User: The target is the flagellar protein FlgN from Betaproteobacteria: MEHANPSQAAPLRDLLQAEYHALCQYVSLSEQENNALAESDPETIAQLANQKQFLLNELTRARSITKYELGEPISAAKLGARLESAGPGTRDLFELIIAKAREAMEINRITSRLIAHQSRRLEQRHAALSGSGLNTPASYGAHGFQQSKFGYGSIGRA

The starting design is a 66-residue minibinder: MTPEELREIVEDVDEDEAMEIFSIVIEEAEKEGDPELLLKFYRLRSQVFFEFYQKNAEEYEEEEEE

A model of the two together, with the target as the first chain:
């Protein structure tokens, strides 16, 4: 008796499915980014970063369409009812989206730590080179005694 | 511009403004050939825009007045 026209709409479930798939892709790209950071491959990192940004734009747009379909503002109880009425598995899909978004947050946190670690290693390497000085910059100038107490125009006069 | 300064600036702007700001600073970092700074800007952009997305998700998740 019911004659819903399912092929005509992009029902709430299809919108959530697209959002979930984009989230999964974002997580996958974030994992690949972490691997590229560990290998210091800047060209790959740039490509992944731009692909991730495209997915973030897609995610935001998908969420905006979903909010329009739900009719903002919506309470948690009304959201639950709308998810149940959108067909089997739609509530589970929404919960999967929440869980995947948390996974993405965790991976983003790992990425931040990897970048900070690599930056610190580079700074330590730089400081060691400057400190041990091959004397190149110090040859004269105010060298590795870098106005530390030694190089103070002292003596070297050189 | 440092990543810390950029983070503070984009926390107070909307999504369109944030994208415009990131496009400018990333393009400048590319021109300067500063790969470490570019990396930090990419990371920050991803974090900031994921936070924009997360705000929308939270609006659906919680509304517990009772």
């Amino acid at each position: 008796m019911e004659h819903a026209n399912p092929s005509q709409a992009a029902p709430l479930r299809d919108l959530l499915q697209a959002e979930y798939h984009a989230l999964c892709q974002y997580v996958s790209l974030s994992e690949q980014e972490n691997n590229a950071l560990a290998e210091s491959d800047p060209e790959t990192i740039a490509q992944l970063a731009n692909q991730k940004q495209f997915l973030l734009n897609e995610l935001t747009r998908a969420r905006s369409i979903t909010k329009y379909e739900l009719g903002e503002p919506i309470s948690a109880a009304k959201l639950g009812a709308r998810l149940e009425s959108a067909g089997p598995g739609t509530r589970d899909l929404f919960e999967l989206i929440i869980a995947k978004a948390r996974e993405a947050m965790e991976i983003n946190r790992i990425t931040s730590r990897l970048i900070a670690h690599q930056s610190r290693r580079l700074e330590q390497r730089h400081a060691a080179l400057s400190g041990s000085g091959l004397n190149t910059p110090a040859s004269y100038g105010a060298h590795g005694f870098q106005q530390s107490k030694f190089g103070y125009g002292s003596i070297g006069r050189a | 511009m440092t990543p810390e300064e950029l983070r503070e600036i984009v926390e107070d702007v909307d999504e369109d403004e944030a994208m415009e700001i990131f496009s400018i600073v990333i393009e400048e970092a590319e021109k300067e050939g500063d790969p470490e700074l570019l990396l930090k800007f990419y990371r920050l952009r991803s974090q900031v825009f994921f936070e924009f997305y997360q705000k929308n998700a939270e609006e659906y998740e919680e509304e517990e007045e009772e």

How does it sit?

Reply: Mainly along its third helix. Binder F50 nestles among target L23, Y26, L56, A101, A104 and M105. Toward one end, binder L39 meets target L37 and I45; toward the other, binder Y53 hydrogen-bonds to target E19 and R63, and binder Y60 lies against target L70 and F94. Every structure, gain, loss and tie here is computed rather than measured.

User: What does the first trial, S46→T + F50→L, do?

Reply: Binder S46 hydrogen-bonds to target Y26, beside F50's pocket. The variant is expected to be a weaker binder. It has no reliable placement, so contacts cannot explain why.

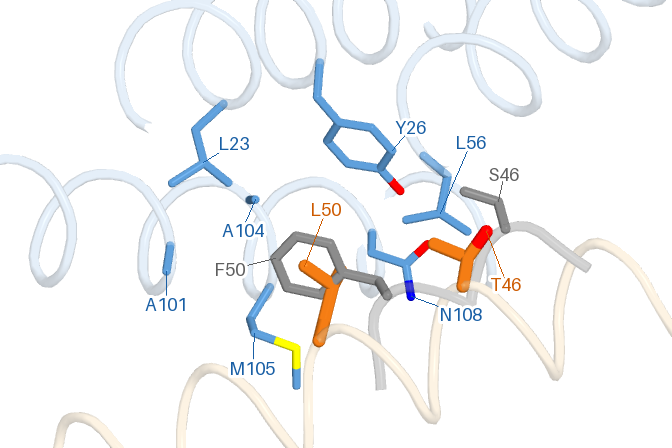
S46→T + F50→L near target L23, Y26 and M105, with old side chains gray, new ones orange and target residues blue. These views use one predicted model apiece and draw its polar contacts as dashes; the text goes by what most predictions agree on, which may be fewer bonds.

User: And E15→T + R45→T?

Reply: E15 touches target T60, while R45 hydrogen-bonds to target N50, Q53 and the A49 backbone. A much weaker binder is expected. Its position is uncertain, but threonine probably lacks arginine's reach.

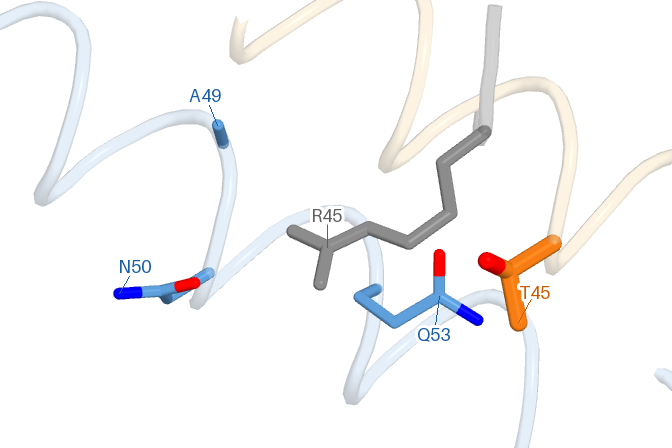
R45→T, overlaid on the earlier pose, with target A49, N50 and Q53.

User: What about R43→P + F50→L?

Reply: R43 hydrogen-bonds to target S112 and touches I115; F50 fills its pocket. This is expected to be a weaker binder. In a shifted pose, proline's backbone bonds to target N108, and leucine retains only target A104 and M105. Helix strain and an underfilled pocket are both plausible.

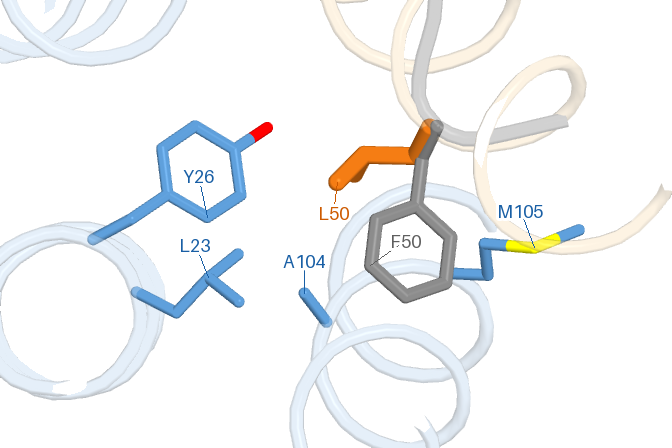
F50→L with target L23, Y26, A104 and M105.

User: F50→V + E59→D?

Reply: Besides the pocket ring, this replaces a glutamate salt-bridged to target K67. Binding is expected to be weaker. No dependable pose emerges, though both shorter side chains might fall short of their partners.

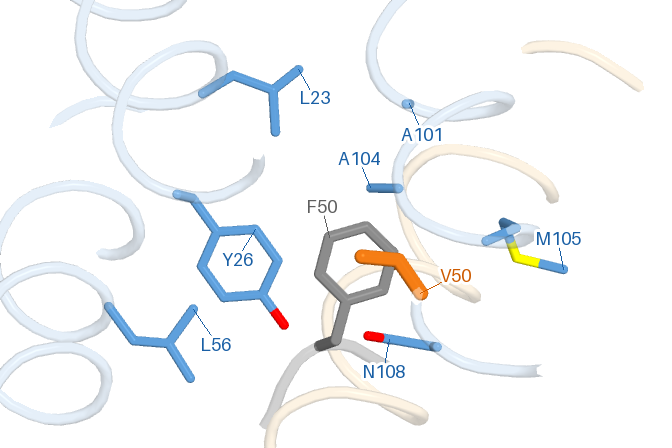
F50→V amid target Y26, L56 and M105.

User: How does R43→T + S46→T + A57→L fare?

Reply: R43 and S46 bond to target S112 and Y26 respectively, while A57 only grazes target R63 and I98. The result is expected to be a much stronger binder and becomes the template, the design later trials build on. The binder shifts: T43 hydrogen-bonds to target E33, T46 rests against target K52 and Q53, and L57 contacts target R63, F94, I97 and I98. Leucine plausibly fills a hydrophobic gap, though no substitution can be credited alone.

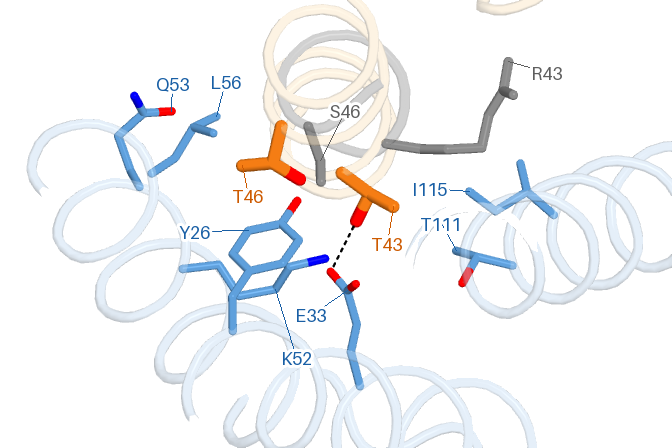
R43→T + S46→T with target Y26, E33, K52 and Q53.

User: What happens with Q47→H + N56→Y + E61→W?

Reply: Q47 hydrogen-bonds to target N108 and S112, N56 bonds to target K67, and E61 touches target P73. Expect a weaker binder than the template. The pose moves and tryptophan reaches target L79, F94 and I98, but the hydrogen bonds at binder positions 47 and 56 vanish, perhaps outweighing that packing.

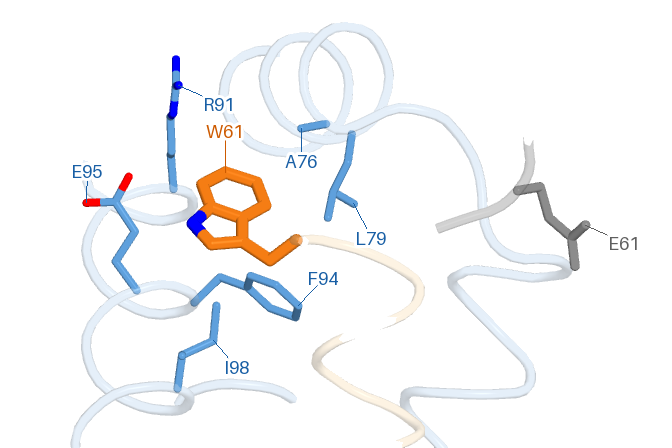
E61→W near target L79, F94, E95 and I98.

User: And F50→L + E51→D + E61→V?

Reply: F50 occupies the pocket, E51 leans on target M105, and E61 meets target P73. This variant is expected to bind much more weakly. The binder shifts, leucine keeps just target A104 and M105, and the other two hardly make contact, suggesting too much packing is lost.

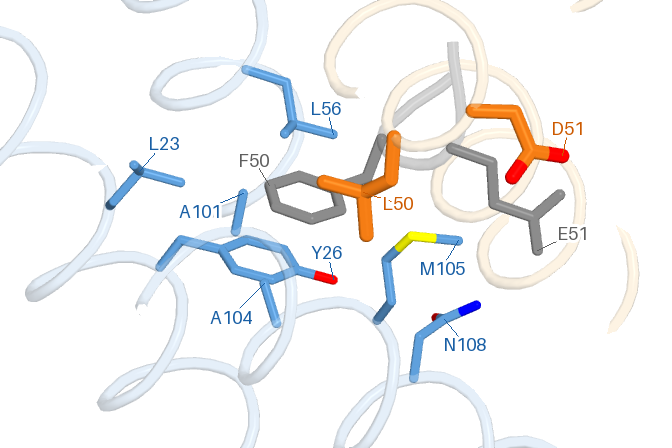
F50→L + E51→D beside target Y26, A104 and M105.

User: E51→W + N56→Q + E61→M?

Reply: E51 and E61 touch target M105 and P73, and N56 contacts target R63 and K67. A weaker binder is predicted. Methionine finds target I98, but tryptophan merely brushes M105 and glutamine drops the K67 hydrogen bond, so the added bulk apparently buys little.

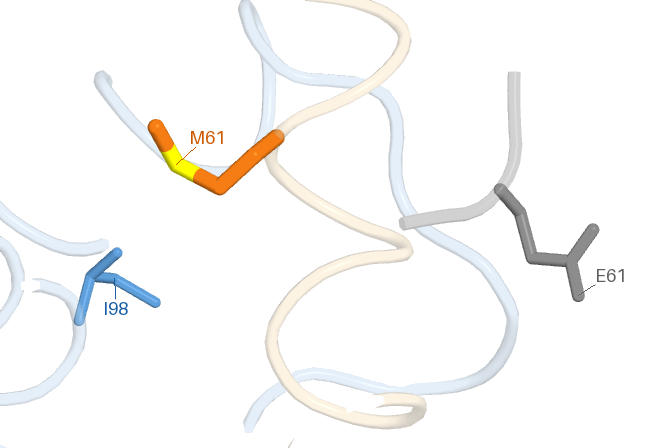
E61→M beside target I98.

User: What about E32→G + L39→A?

Reply: E32 has no lasting target contact; L39 lies against target P42, I45 and A46. This is expected to be a stronger binder, and it becomes the template. Alanine keeps the same partners, while a shift brings binder Y42 onto target A46. A smaller side chain may allow closer seating, although the glycine could also contribute.

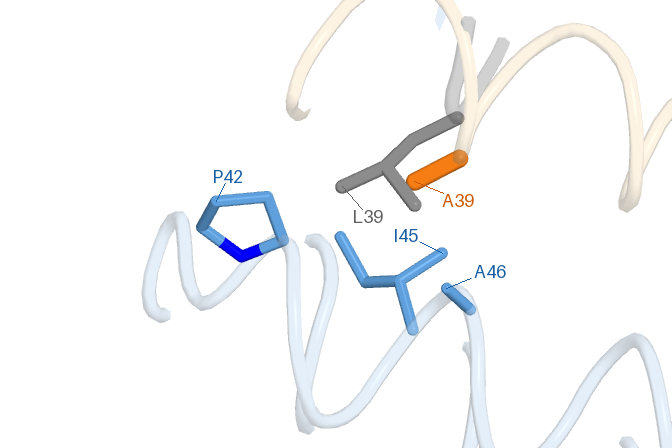
L39→A against target P42, I45 and A46.

User: How about V13→M + F50→L + E58→K?

Reply: Loop residue V13 has no steady partner, F50 sits in the pocket, and E58 forms a salt bridge with target R102. Much weaker binding is expected. The pose changes, leucine loses target L23, Y26, L56 and A101, and lysine finds no partner. Lost packing and charge reversal probably both matter.

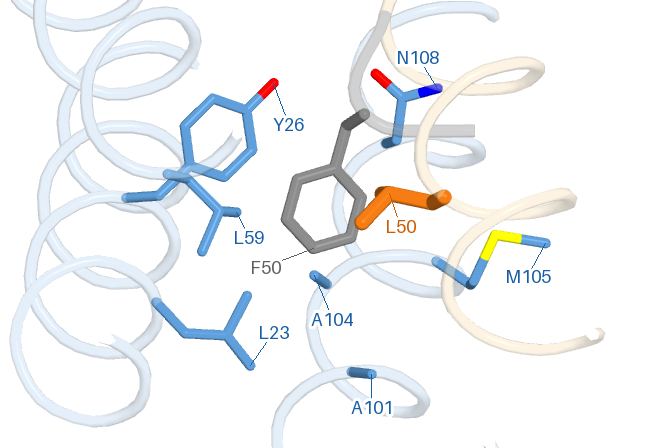
F50→L among target L23, Y26, A101 and M105.

User: F50→L + Y60→W?

Reply: F50 holds the pocket, while Y60 rests on target K67, L70, L79 and F94. The pair is expected to make a much weaker binder. Leucine loses target L23 and A101, and tryptophan trades target K67 for I74. Both sites may depend on shape as well as hydrophobicity.

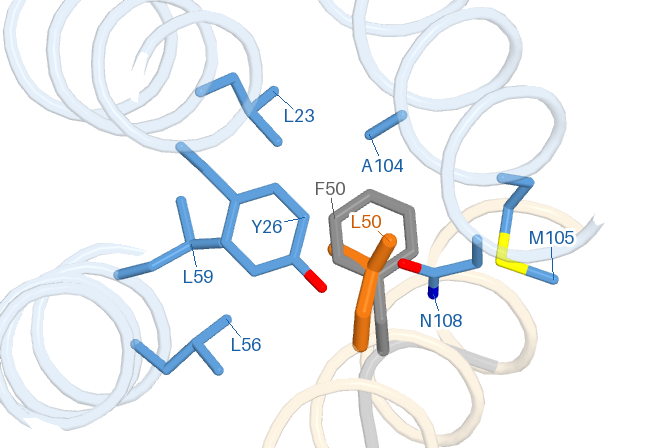
F50→L with target L23, Y26, L56 and M105.

User: And D12→G + E61→L?

Reply: D12 lies in a loop without steady target contact; E61 now pairs with target R102. Predicted binding is about the same, so the template stays. Leucine touches target I98, possibly offsetting the lost salt bridge.

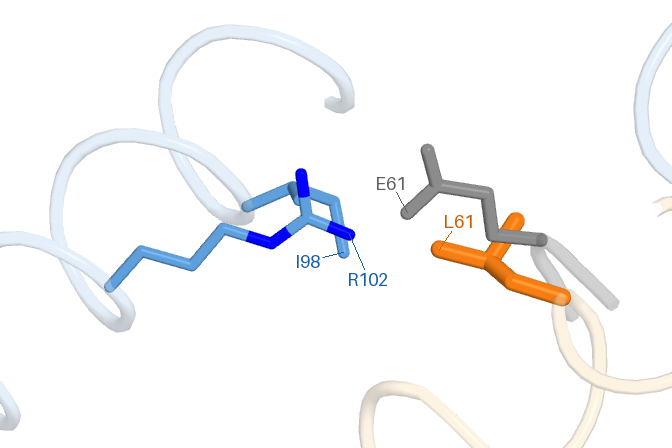
E61→L near target I98 and R102.

User: What does E27→S + Y60→W do?

Reply: E27 has no regular partner, whereas Y60 covers the patch around target L70 and F94. This is expected to be a much weaker binder. Its placement is unresolved, so a poor fit for the larger ring is only a guess.

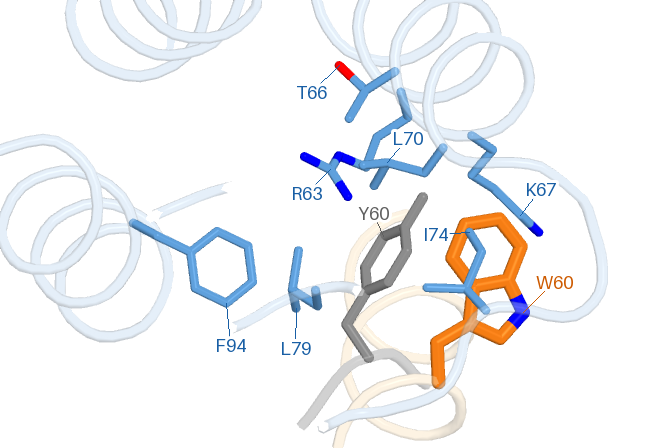
Y60→W, overlaid on the earlier pose, with target K67, L70 and F94.

User: E36→K + L57→Y + E59→D?

Reply: E36 skims target P42, L57 sits against target R63, F94, I97 and I98, and E59 pairs with target K67. The prediction is a much weaker binder. In the altered pose, lysine pairs with target E123 and tyrosine bonds to target R63 and E72, but tyrosine misses I97 and aspartate loses K67. The new polar contacts seemingly cannot replace the earlier fit.

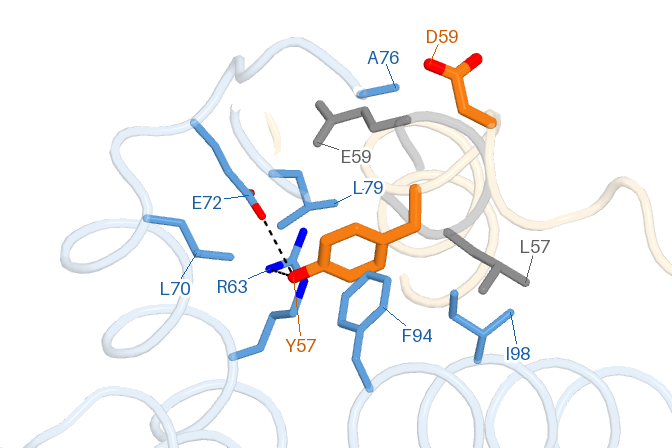
L57→Y + E59→D with target R63, E72, A76 and F94.

User: What about N56→D + Y60→W?

Reply: N56 now only brushes target R63 and K67, near Y60's patch. The variant is expected to bind far more weakly. Aspartate gains salt bridges to both, yet tryptophan loses target K67 and L70, and binder A39 leaves target P42 and I45. The displacement may cost more than the charges gain.

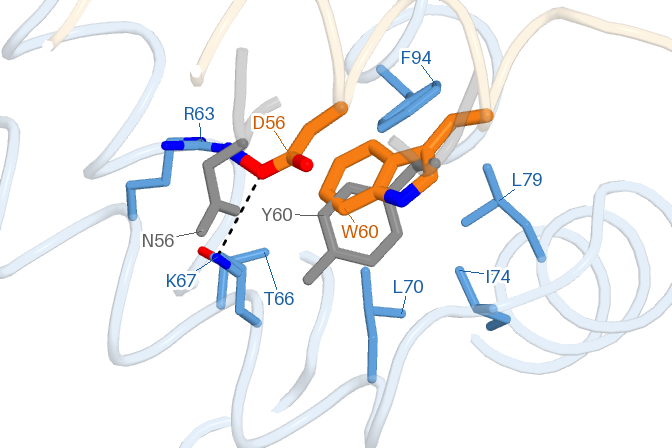
N56→D + Y60→W near target R63, K67, L70 and F94.

User: And G32→E + Y42→K?

Reply: G32 has no stable target contact, and Y42 touches target A46. A much weaker binder is expected. Without a trustworthy pose, contacts cannot tell whether restoring glutamate or removing the ring is responsible.

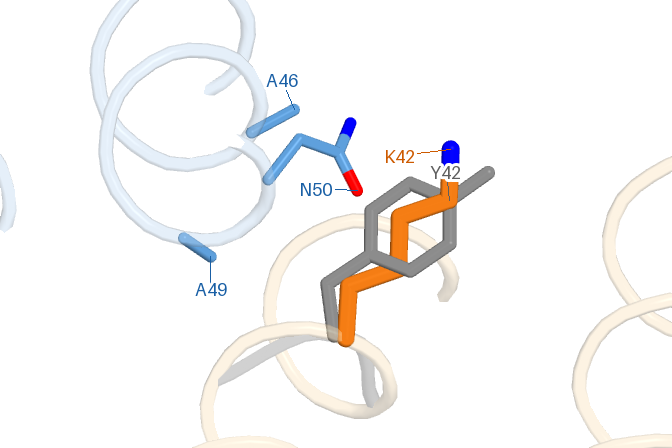
Y42→K, overlaid on the earlier pose, with target A46, A49 and N50.

User: How does T43→R + N56→A + E61→L fare?

Reply: T43 hydrogen-bonds to target E33, N56 grazes target R63 and K67, and E61 pairs with target R102. It is expected to be a weaker binder. Arginine forms a salt bridge with E33, alanine has no steady partner, and leucine meets target I98, while binder Q47 loses its bond to target N108. Since E61→L appeared tolerable earlier, suspicion falls on the other substitutions.

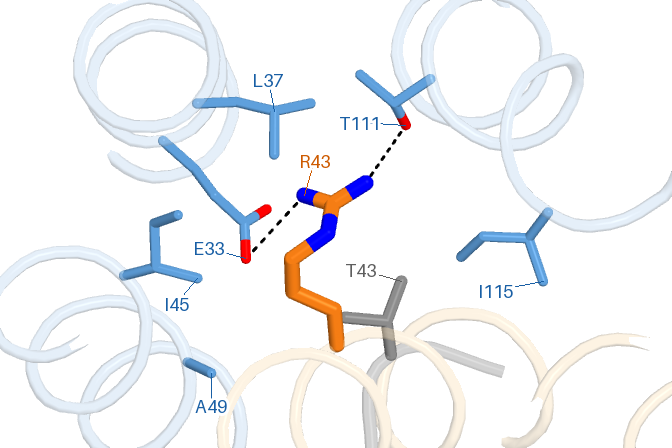
T43→R beside target E33 and I45.

User: A39→E + Y60→D?

Reply: A39 fits against target P42, I45 and A46, and Y60 against target K67, L70, L79 and F94. Binding is expected to be much weaker. The pose shifts, with glutamate close to target E33 and aspartate touching only target I74. Charge repulsion and lost aromatic packing are likely causes.

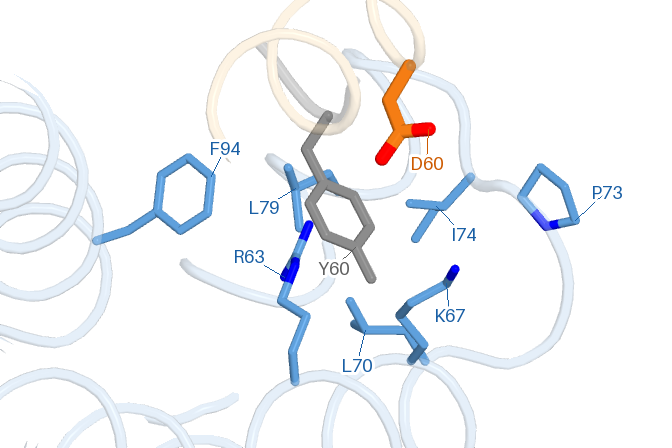
Y60→D among target K67, L70, I74 and F94.

User: What about A39→F + Y42→F + E58→L?

Reply: A39 and Y42 share the surface around target A46, and E58 pairs with target R102. This combination is expected to be a much weaker binder. F39 reaches target E33, I45, A49 and I115, F42 moves to target Q53, and leucine gives up the salt bridge. Binder T43 also loses E33, perhaps displaced by the bulk at 39.

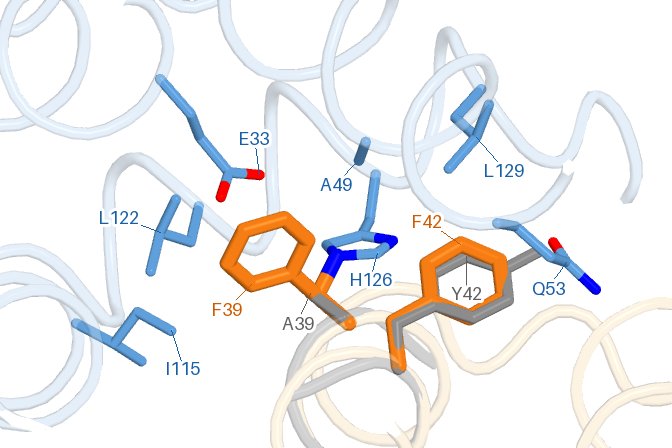
A39→F + Y42→F with target E33, A49, Q53 and I115.

User: Which design comes out best overall?

Reply: The template carrying E32→G + L39→A + R43→T + S46→T + A57→L. It is expected to be a much stronger binder than the start, with a confidently modelled interface: MTPEELREIVEDVDEDEAMEIFSIVIEEAEKGGDPELLAKFYTLRTQVFFEFYQKNLEEYEEEEEE

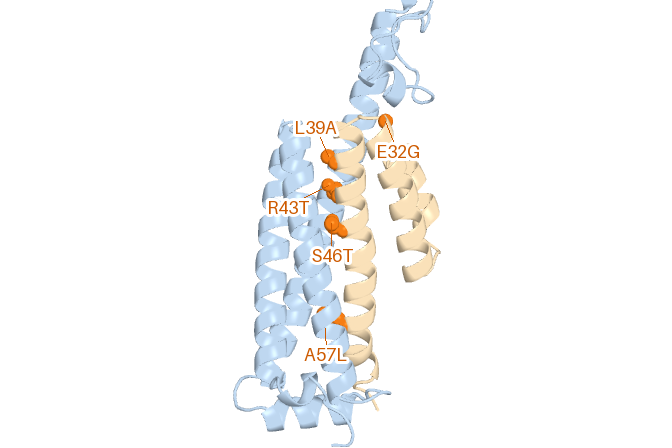
The final complex, with the target pale blue, the binder pale orange and side chains that differ from the start as orange spheres.

User: So what does this target want from a binder?

Reply: The predictions favor a helix with well-fitted hydrophobic side chains: phenylalanine at 50 in the pocket around target L23, Y26 and M105, leucine at 57 against target F94, I97 and I98, and tyrosine at 60 by target L70 and L79. Earlier along the helix they favor compact residues, with alanine at 39 and threonine at 43 and 46. Polar contacts flank this core: binder T43, Q47 and Y53 hydrogen-bond to target E33, N108 and E19, while binder E58 and E59 pair with target R102 and K67. Position 61 seems more forgiving.

They disfavor designs with leucine or valine at 50, tryptophan or aspartate at 60, tyrosine at 57, or bulk or negative charge at 39. Because the substitutions come in groups, each preference is an inference, but extra contacts repeatedly fail to improve predicted binding when existing ones are lost.